The target is a flavodoxin-like domain-containing protein from Pseudomonadota. Its site combines a helical stretch, where hydrophobic side chains lie beside arginines, with neighbouring loops and strands.

Target sequence: MADARILVVYYSRTGTTRKVAKSLAAALHCDSEEVVETSSRSGMFGYLRSVIDARRQVPSRIVAGASDPSLYDLIVIGTPVWAWSLSSPVRAYLLANKPRLPAVAFFCTLGGAGSDQAFGQMQEVVGKRPVGCLSITARDVASEKYAPQLVTFVETLQRTLAEDRSTATSVA

The starting design is a 65-residue minibinder: REEYREELARYLRDLINAKSEEEFDKALEDVEDFEEDVEKNGGFDDFDDDENKKLFKELMKKFEQ

The binder's second helix lies along the target's Phe45, Leu48, Arg49, Ile52 and Arg55, while its third helix and tail reach Tyr47 and the loop around Ala83. All structures and effects here are computed, with none measured by experiment. Each design carries mutations in the binder and is compared with the reference, the best design so far.

What is the verdict on phenylalanine in place of Leu28 with leucine in place of Glu29: a help, a hindrance or neither? A hindrance to predicted binding. In the reference, Leu28 rests against the target's Ile52 and Arg55, while Glu29 only grazes Arg56. The mutant cannot be placed reliably on the target. The larger ring may fit poorly, but the two mutations cannot be judged separately.

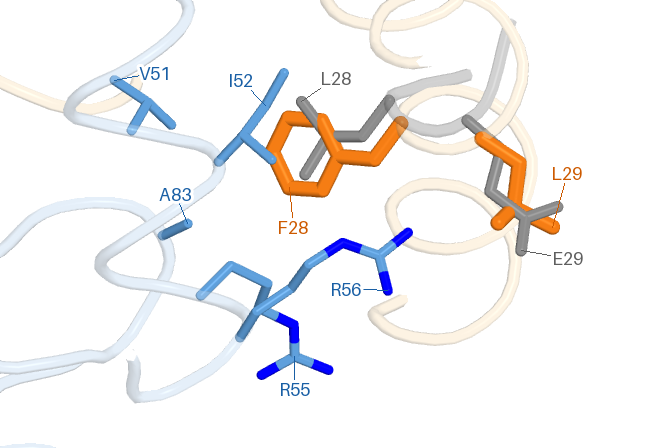
Phenylalanine and leucine in place of Leu28 and Glu29 near the target's Ile52, Arg55 and Arg56, with old side chains gray, new ones orange and target residues blue. Dashes in these pictures mark polar contacts in a single prediction; the description keeps to bonds found in a majority of the models.

Does aspartate in place of Glu32, with isoleucine in place of Phe56, make the modelled association less stable? Yes, it becomes less stable. Asp32 keeps the salt bridges to the target's Arg49 and Arg56, though its packing shifts from the former to the latter. Ile56 still touches the target's Met44 but exchanges Tyr47 for Leu48. Losing the aromatic contact may matter, although either mutation could be responsible.

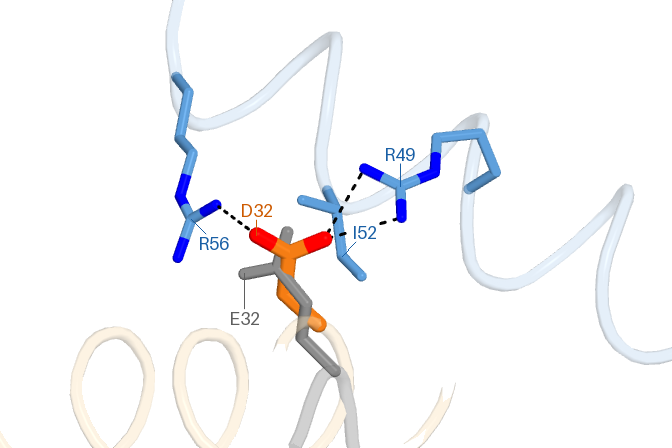
Aspartate in place of Glu32, with the target's Arg49, Ile52 and Arg56.

Does the design with glutamine in place of Glu21 lose affinity? No, it is predicted to gain affinity. Glu21 forms a salt bridge with the target's Arg55 and lies against Trp84. Gln21 keeps that packing and hydrogen-bonds to both Arg55 and Gln117. An amide can donate as well as accept hydrogen bonds, which probably helps it link these partners. This design becomes the reference.

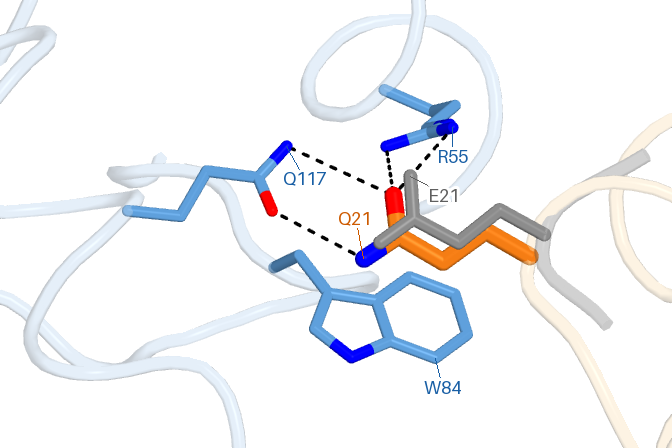
Glutamine in place of Glu21, with the target's Arg55, Trp84 and Gln117.

Does binding get worse or better with glutamate in place of Leu28? Much worse, by prediction. Leucine's packing against the target's Ile52 and Arg55 gives way to no dependable binding arrangement at all. Nearby arginines evidently do not guarantee a gain from an acid, though without a reliable structure the cause stays uncertain.

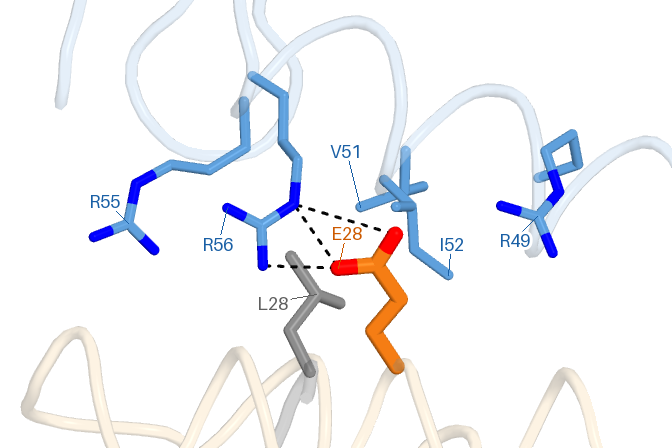
Glutamate in place of Leu28, with the target's Val51, Ile52, Arg55 and Arg56.

Does glutamine in place of Leu12 reduce binding? Yes, in the model it does. Leu12, in the first helix, sits against the target's Leu48, whereas Gln12 merely brushes Met44. The binder's Phe24, Val31 and Leu59 also lose contact with the target's Val51, Leu48 and Tyr47, respectively. This suggests that a polar group here unsettles a wider hydrophobic cluster.

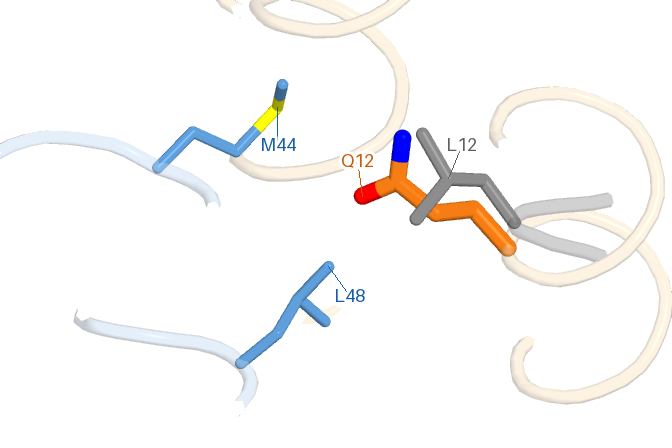
Glutamine in place of Leu12, with the target's Met44 and Leu48.

Is alanine in place of Leu28 a help, a hindrance or neither? A large hindrance to computed binding. Ala28 still touches the target's Ile52 but no longer reaches Arg55. The binder's Phe24 and Val31 shift onto Ile52, and its Gln21 loses the target's Trp84 and Gln117. The interface appears to rearrange around the missing bulk, at the expense of contacts farther away.

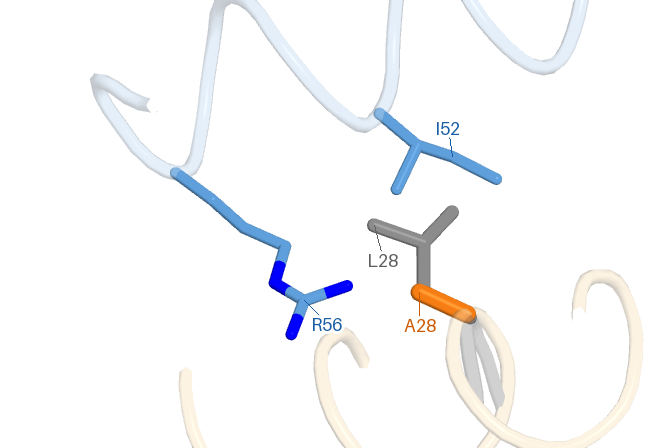
Alanine in place of Leu28 near the target's Ile52 and Arg56, with the old binder laid onto the new pose.

Does leucine in place of Glu35 weaken the association? No, the predicted association becomes more stable. Glu35 lies against the target's Phe45 and forms a salt bridge with Arg49. Leu35 packs against both, and its nonpolar surface plausibly suits the ring and the arginine's hydrocarbon stem. The binder's Glu32 also loses its bridge to Arg49, but Phe63 gains a backbone hydrogen bond with the target's Ala83, and Glu64 pairs with Arg13. Leu35 is carried forward.

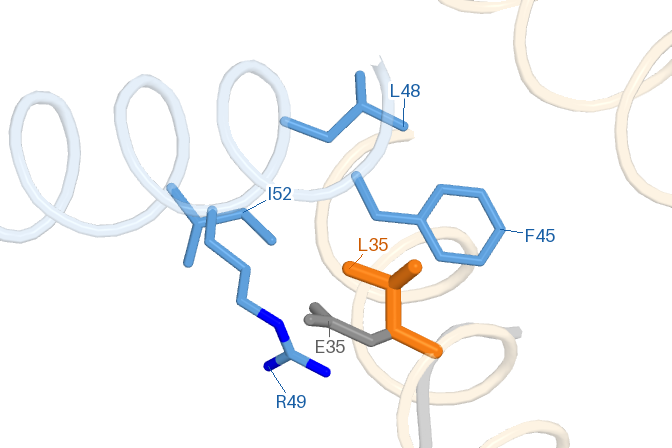
Leucine in place of Glu35, with the target's Phe45, Leu48, Arg49 and Ile52.

Does the design with aspartate in place of Leu28 lose affinity? No, predicted affinity is about the same. Leu28 now covers the target's Val51, Ile52 and Arg55. Asp28 retains only Ile52 of these, but adds a salt bridge and a backbone hydrogen bond with Arg56, which may offset the lost packing. Glutamate's different fate could reflect its length or the earlier reference it was tried in. The reference keeps leucine.

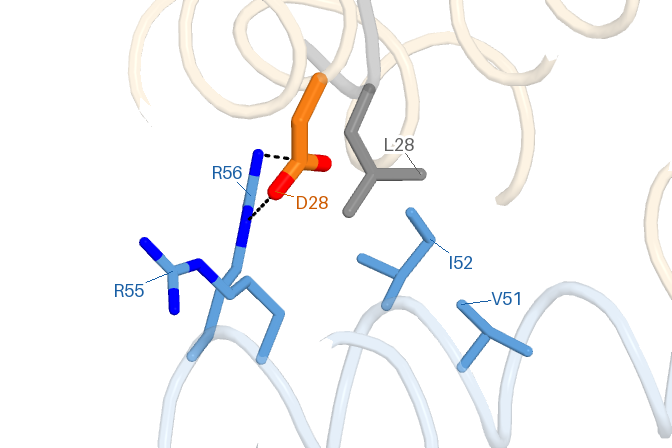
Aspartate in place of Leu28, with the target's Val51, Ile52, Arg55 and Arg56.

Is binding worse or better with tyrosine in place of Phe24? Worse, the model suggests. Both rings contact the target's Val51, Ala83 and Trp84, so the damage seems indirect. The binder's Leu28 leaves the target's Ile52, and Phe63 loses its packing with Trp84 and its backbone bond to Ala83. The added hydroxyl may be hard to accommodate among closely fitted neighbours.

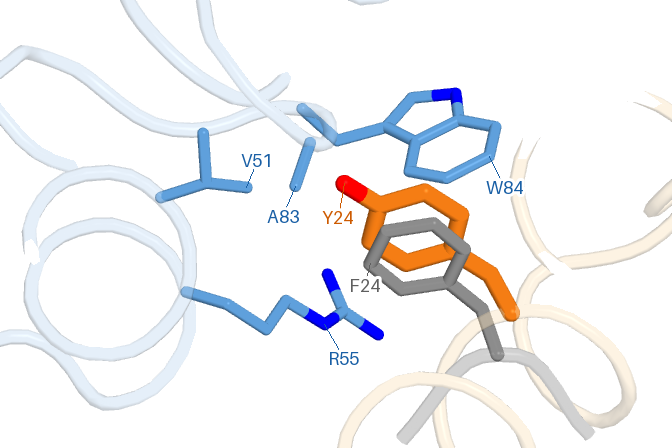
Tyrosine in place of Phe24, with the target's Val51, Arg55, Ala83 and Trp84.

Does glutamine in place of Glu32 reduce binding? No, predicted binding holds. Gln32 stays against the target's Ile52 and replaces the salt bridge to Arg56 with a hydrogen bond. Some contacts of the binder's Phe63 and Gln65 disappear, with little net effect. The charge at position 32 seems dispensable when a polar link remains. The reference is unchanged.

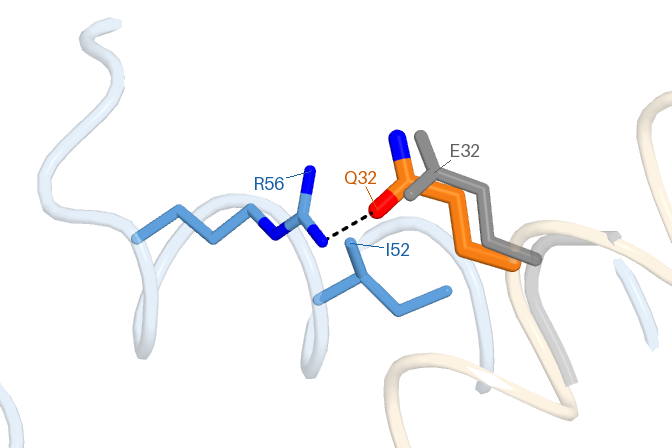
Glutamine in place of Glu32, with the target's Ile52 and Arg56.

What about glutamate in place of Gln65: help, hindrance or neither? Neither, really, for expected binding. Gln65 makes a backbone hydrogen bond with the target's Thr109 and touches Leu110, Gly111 and Ala138. Glu65 settles against Pro80 instead. As the binder's terminal residue, it can probably move between resting places at little cost. Gln65 stays in the reference.

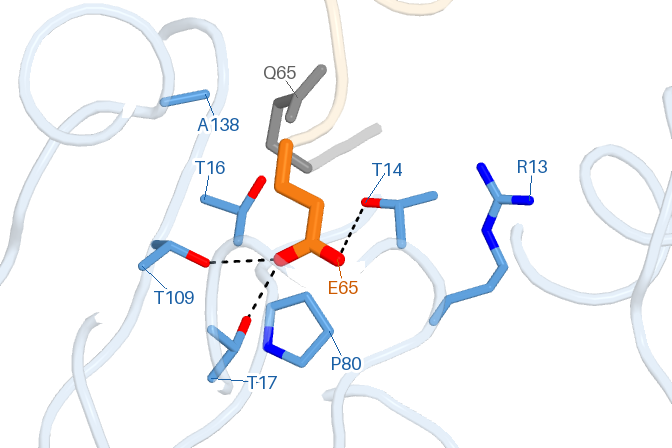
Glutamate in place of Gln65, with the target's Pro80, Thr109 and Ala138.

Does alanine in place of Leu28, with aspartate in place of Glu29, destabilize the association? Yes, the computed association is less stable. Ala28 keeps the target's Ile52 but gives up Val51 and Arg55. Asp29 forms a salt bridge with Arg56, where Glu29 has no lasting contact. That bridge may soften the loss seen with alanine alone, but the reference has changed since then, so the comparison is uncertain.

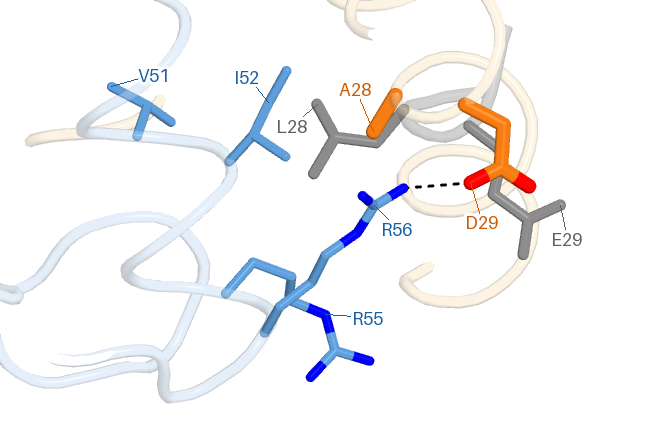
Alanine and aspartate in place of Leu28 and Glu29, with the target's Val51, Ile52, Arg55 and Arg56.

Does the design with lysine in place of Glu64 lose affinity? No, modelled affinity is preserved. Glu64 pairs with the target's Arg13 and lies against Tyr47 and Trp82, while Lys64 keeps only Tyr47. Elsewhere, the binder's Asp46 gains contact with the target's Met44, and Phe24 and Leu28 lose Val51. The tolerated charge reversal suggests that the Arg13 bridge is not essential. The reference retains Glu64.

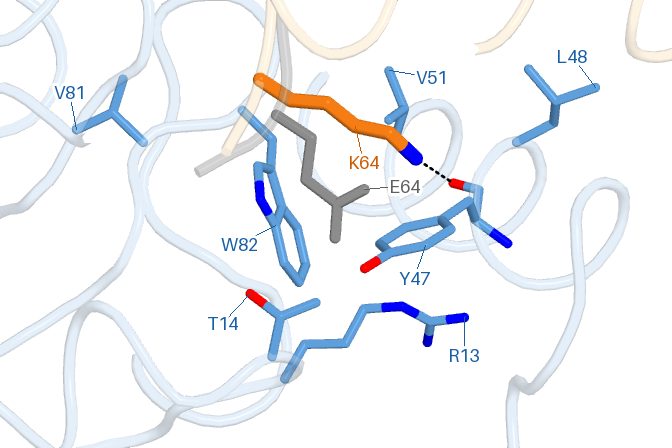
Lysine in place of Glu64, with the target's Arg13, Tyr47 and Trp82.

Does binding get worse or better with phenylalanine in place of Leu8 and alanine in place of Phe44? Better, according to the prediction. Leu8 hardly reaches the target's Met44 and Phe45, whereas Phe8 packs against both and against Leu48. The binder's loop position 44 only skims the target's Phe45 with either side chain. Fuller coverage of this hydrophobic patch is a plausible explanation, but neither mutation is tested alone. Both enter the reference.

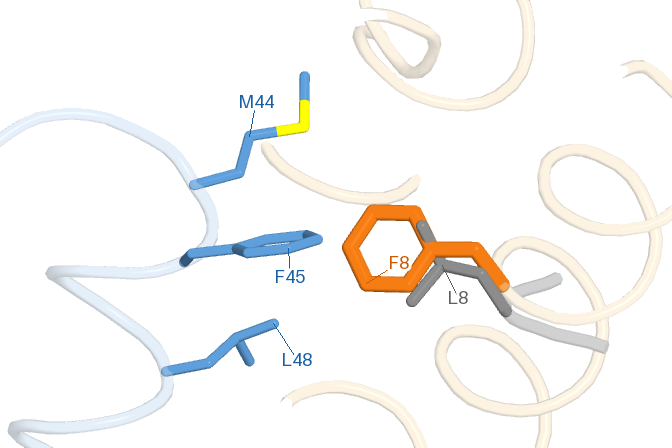
Phenylalanine in place of Leu8, with the target's Met44, Phe45 and Leu48.

Does aspartate in place of Glu36 reduce binding? No, it increases predicted binding. Glu36 has no persistent partner on the target, but Asp36 forms a salt bridge with Arg49. The binder's Glu39 also comes to rest against the target's Phe45. Since the charge is unchanged, the shorter side chain probably positions it better. This design is the new reference.

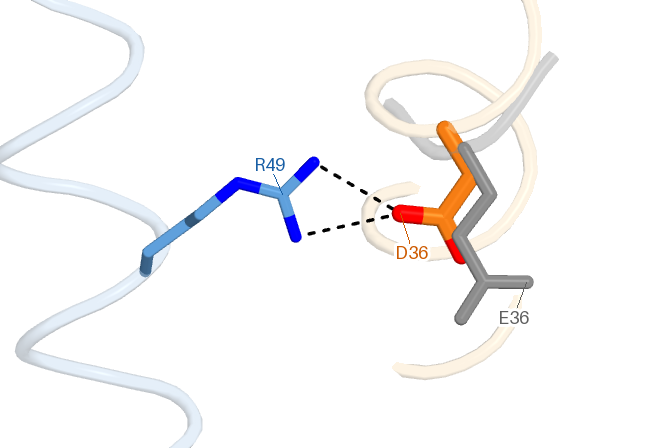
Aspartate in place of Glu36, with the target's Arg49.

Do histidine in place of Phe56 and leucine in place of Phe63 help, hinder or do neither? They hinder predicted binding. His56 keeps phenylalanine's contacts with the target's Met44 and Tyr47, though its ring is more polar. Leu63 touches Val51, abandoning Phe63's packing against Ala83 and Trp84 and the backbone bond to Ala83. Losing that hold on the loop may be costly, but histidine could contribute too.

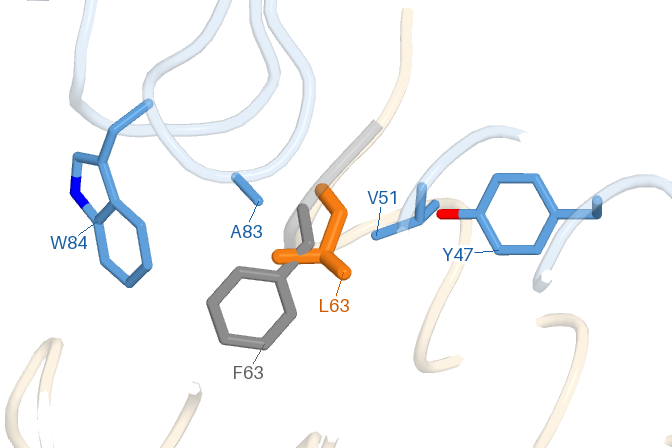
Leucine in place of Phe63, with the target's Tyr47, Val51, Ala83 and Trp84.

Does arginine in place of Gln21, with tyrosine in place of Lys61, make the association less stable? Yes, far less stable in the model. Arg21 lies against the target's Trp84 and Gln117 but lacks glutamine's hydrogen bonds to Arg55 and Gln117, and it brings positive charge near Arg55. Position 61 scarcely meets the target's Gly111 in either design. Arginine is therefore the likelier cause, although the pairing leaves this unproven.

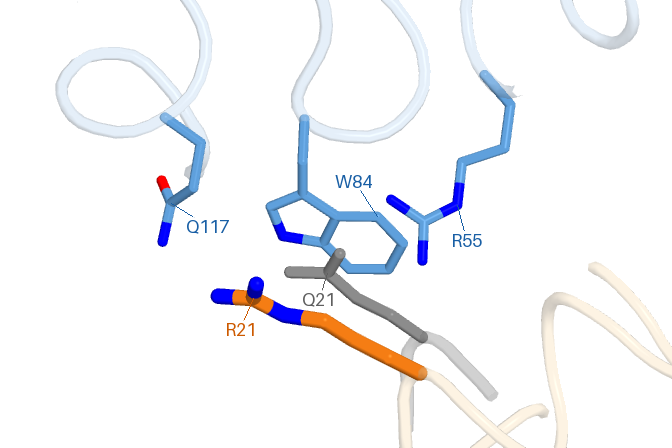
Arginine in place of Gln21, with the target's Arg55, Trp84 and Gln117.

The best design overall carries Phe8, Gln21, Leu35, Asp36 and Ala44. It is predicted to bind far better than the starting design, with a confidently modelled interface.

Its sequence is: REEYREEFARYLRDLINAKSQEEFDKALEDVEDFLDDVEKNGGADDFDDDENKKLFKELMKKFEQ

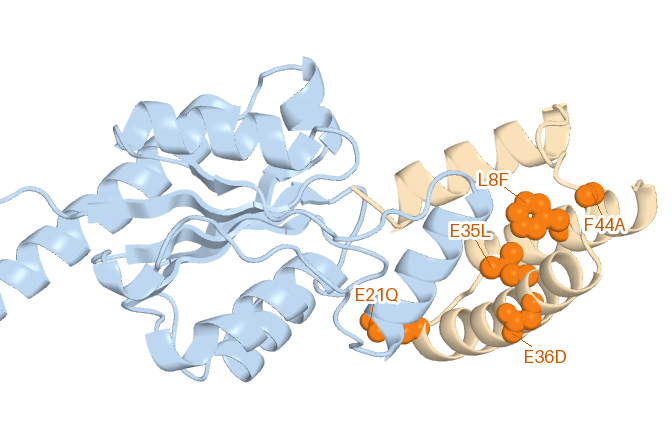
The whole final complex, with the target pale blue, the binder pale orange and side chains that differ from the start as orange spheres.

For this target, the predictions favor a hydrophobic centre with well-placed polar partners around it. The binder's Phe8, Leu12 and Leu35 cover the target's Met44, Phe45 and Leu48, while Phe24 and Leu28 meet Val51 and its neighbours. Phe56 against the target's Tyr47 and Phe63 against Ala83 and Trp84 look worth keeping, although the evidence for them, as for Phe8, comes from paired mutations. Among polar residues, the models prefer glutamine at binder position 21, linking the target's Arg55 and Gln117, and aspartate at 36, facing Arg49. Positions 32, 64 and 65 tolerate the charge changes tried singly.

The predictions argue against glutamine at 12, tyrosine at 24 and probably arginine at 21. At 28 they disfavor alanine, glutamate and possibly phenylalanine, and only aspartate, paired with the target's Arg56, matches leucine.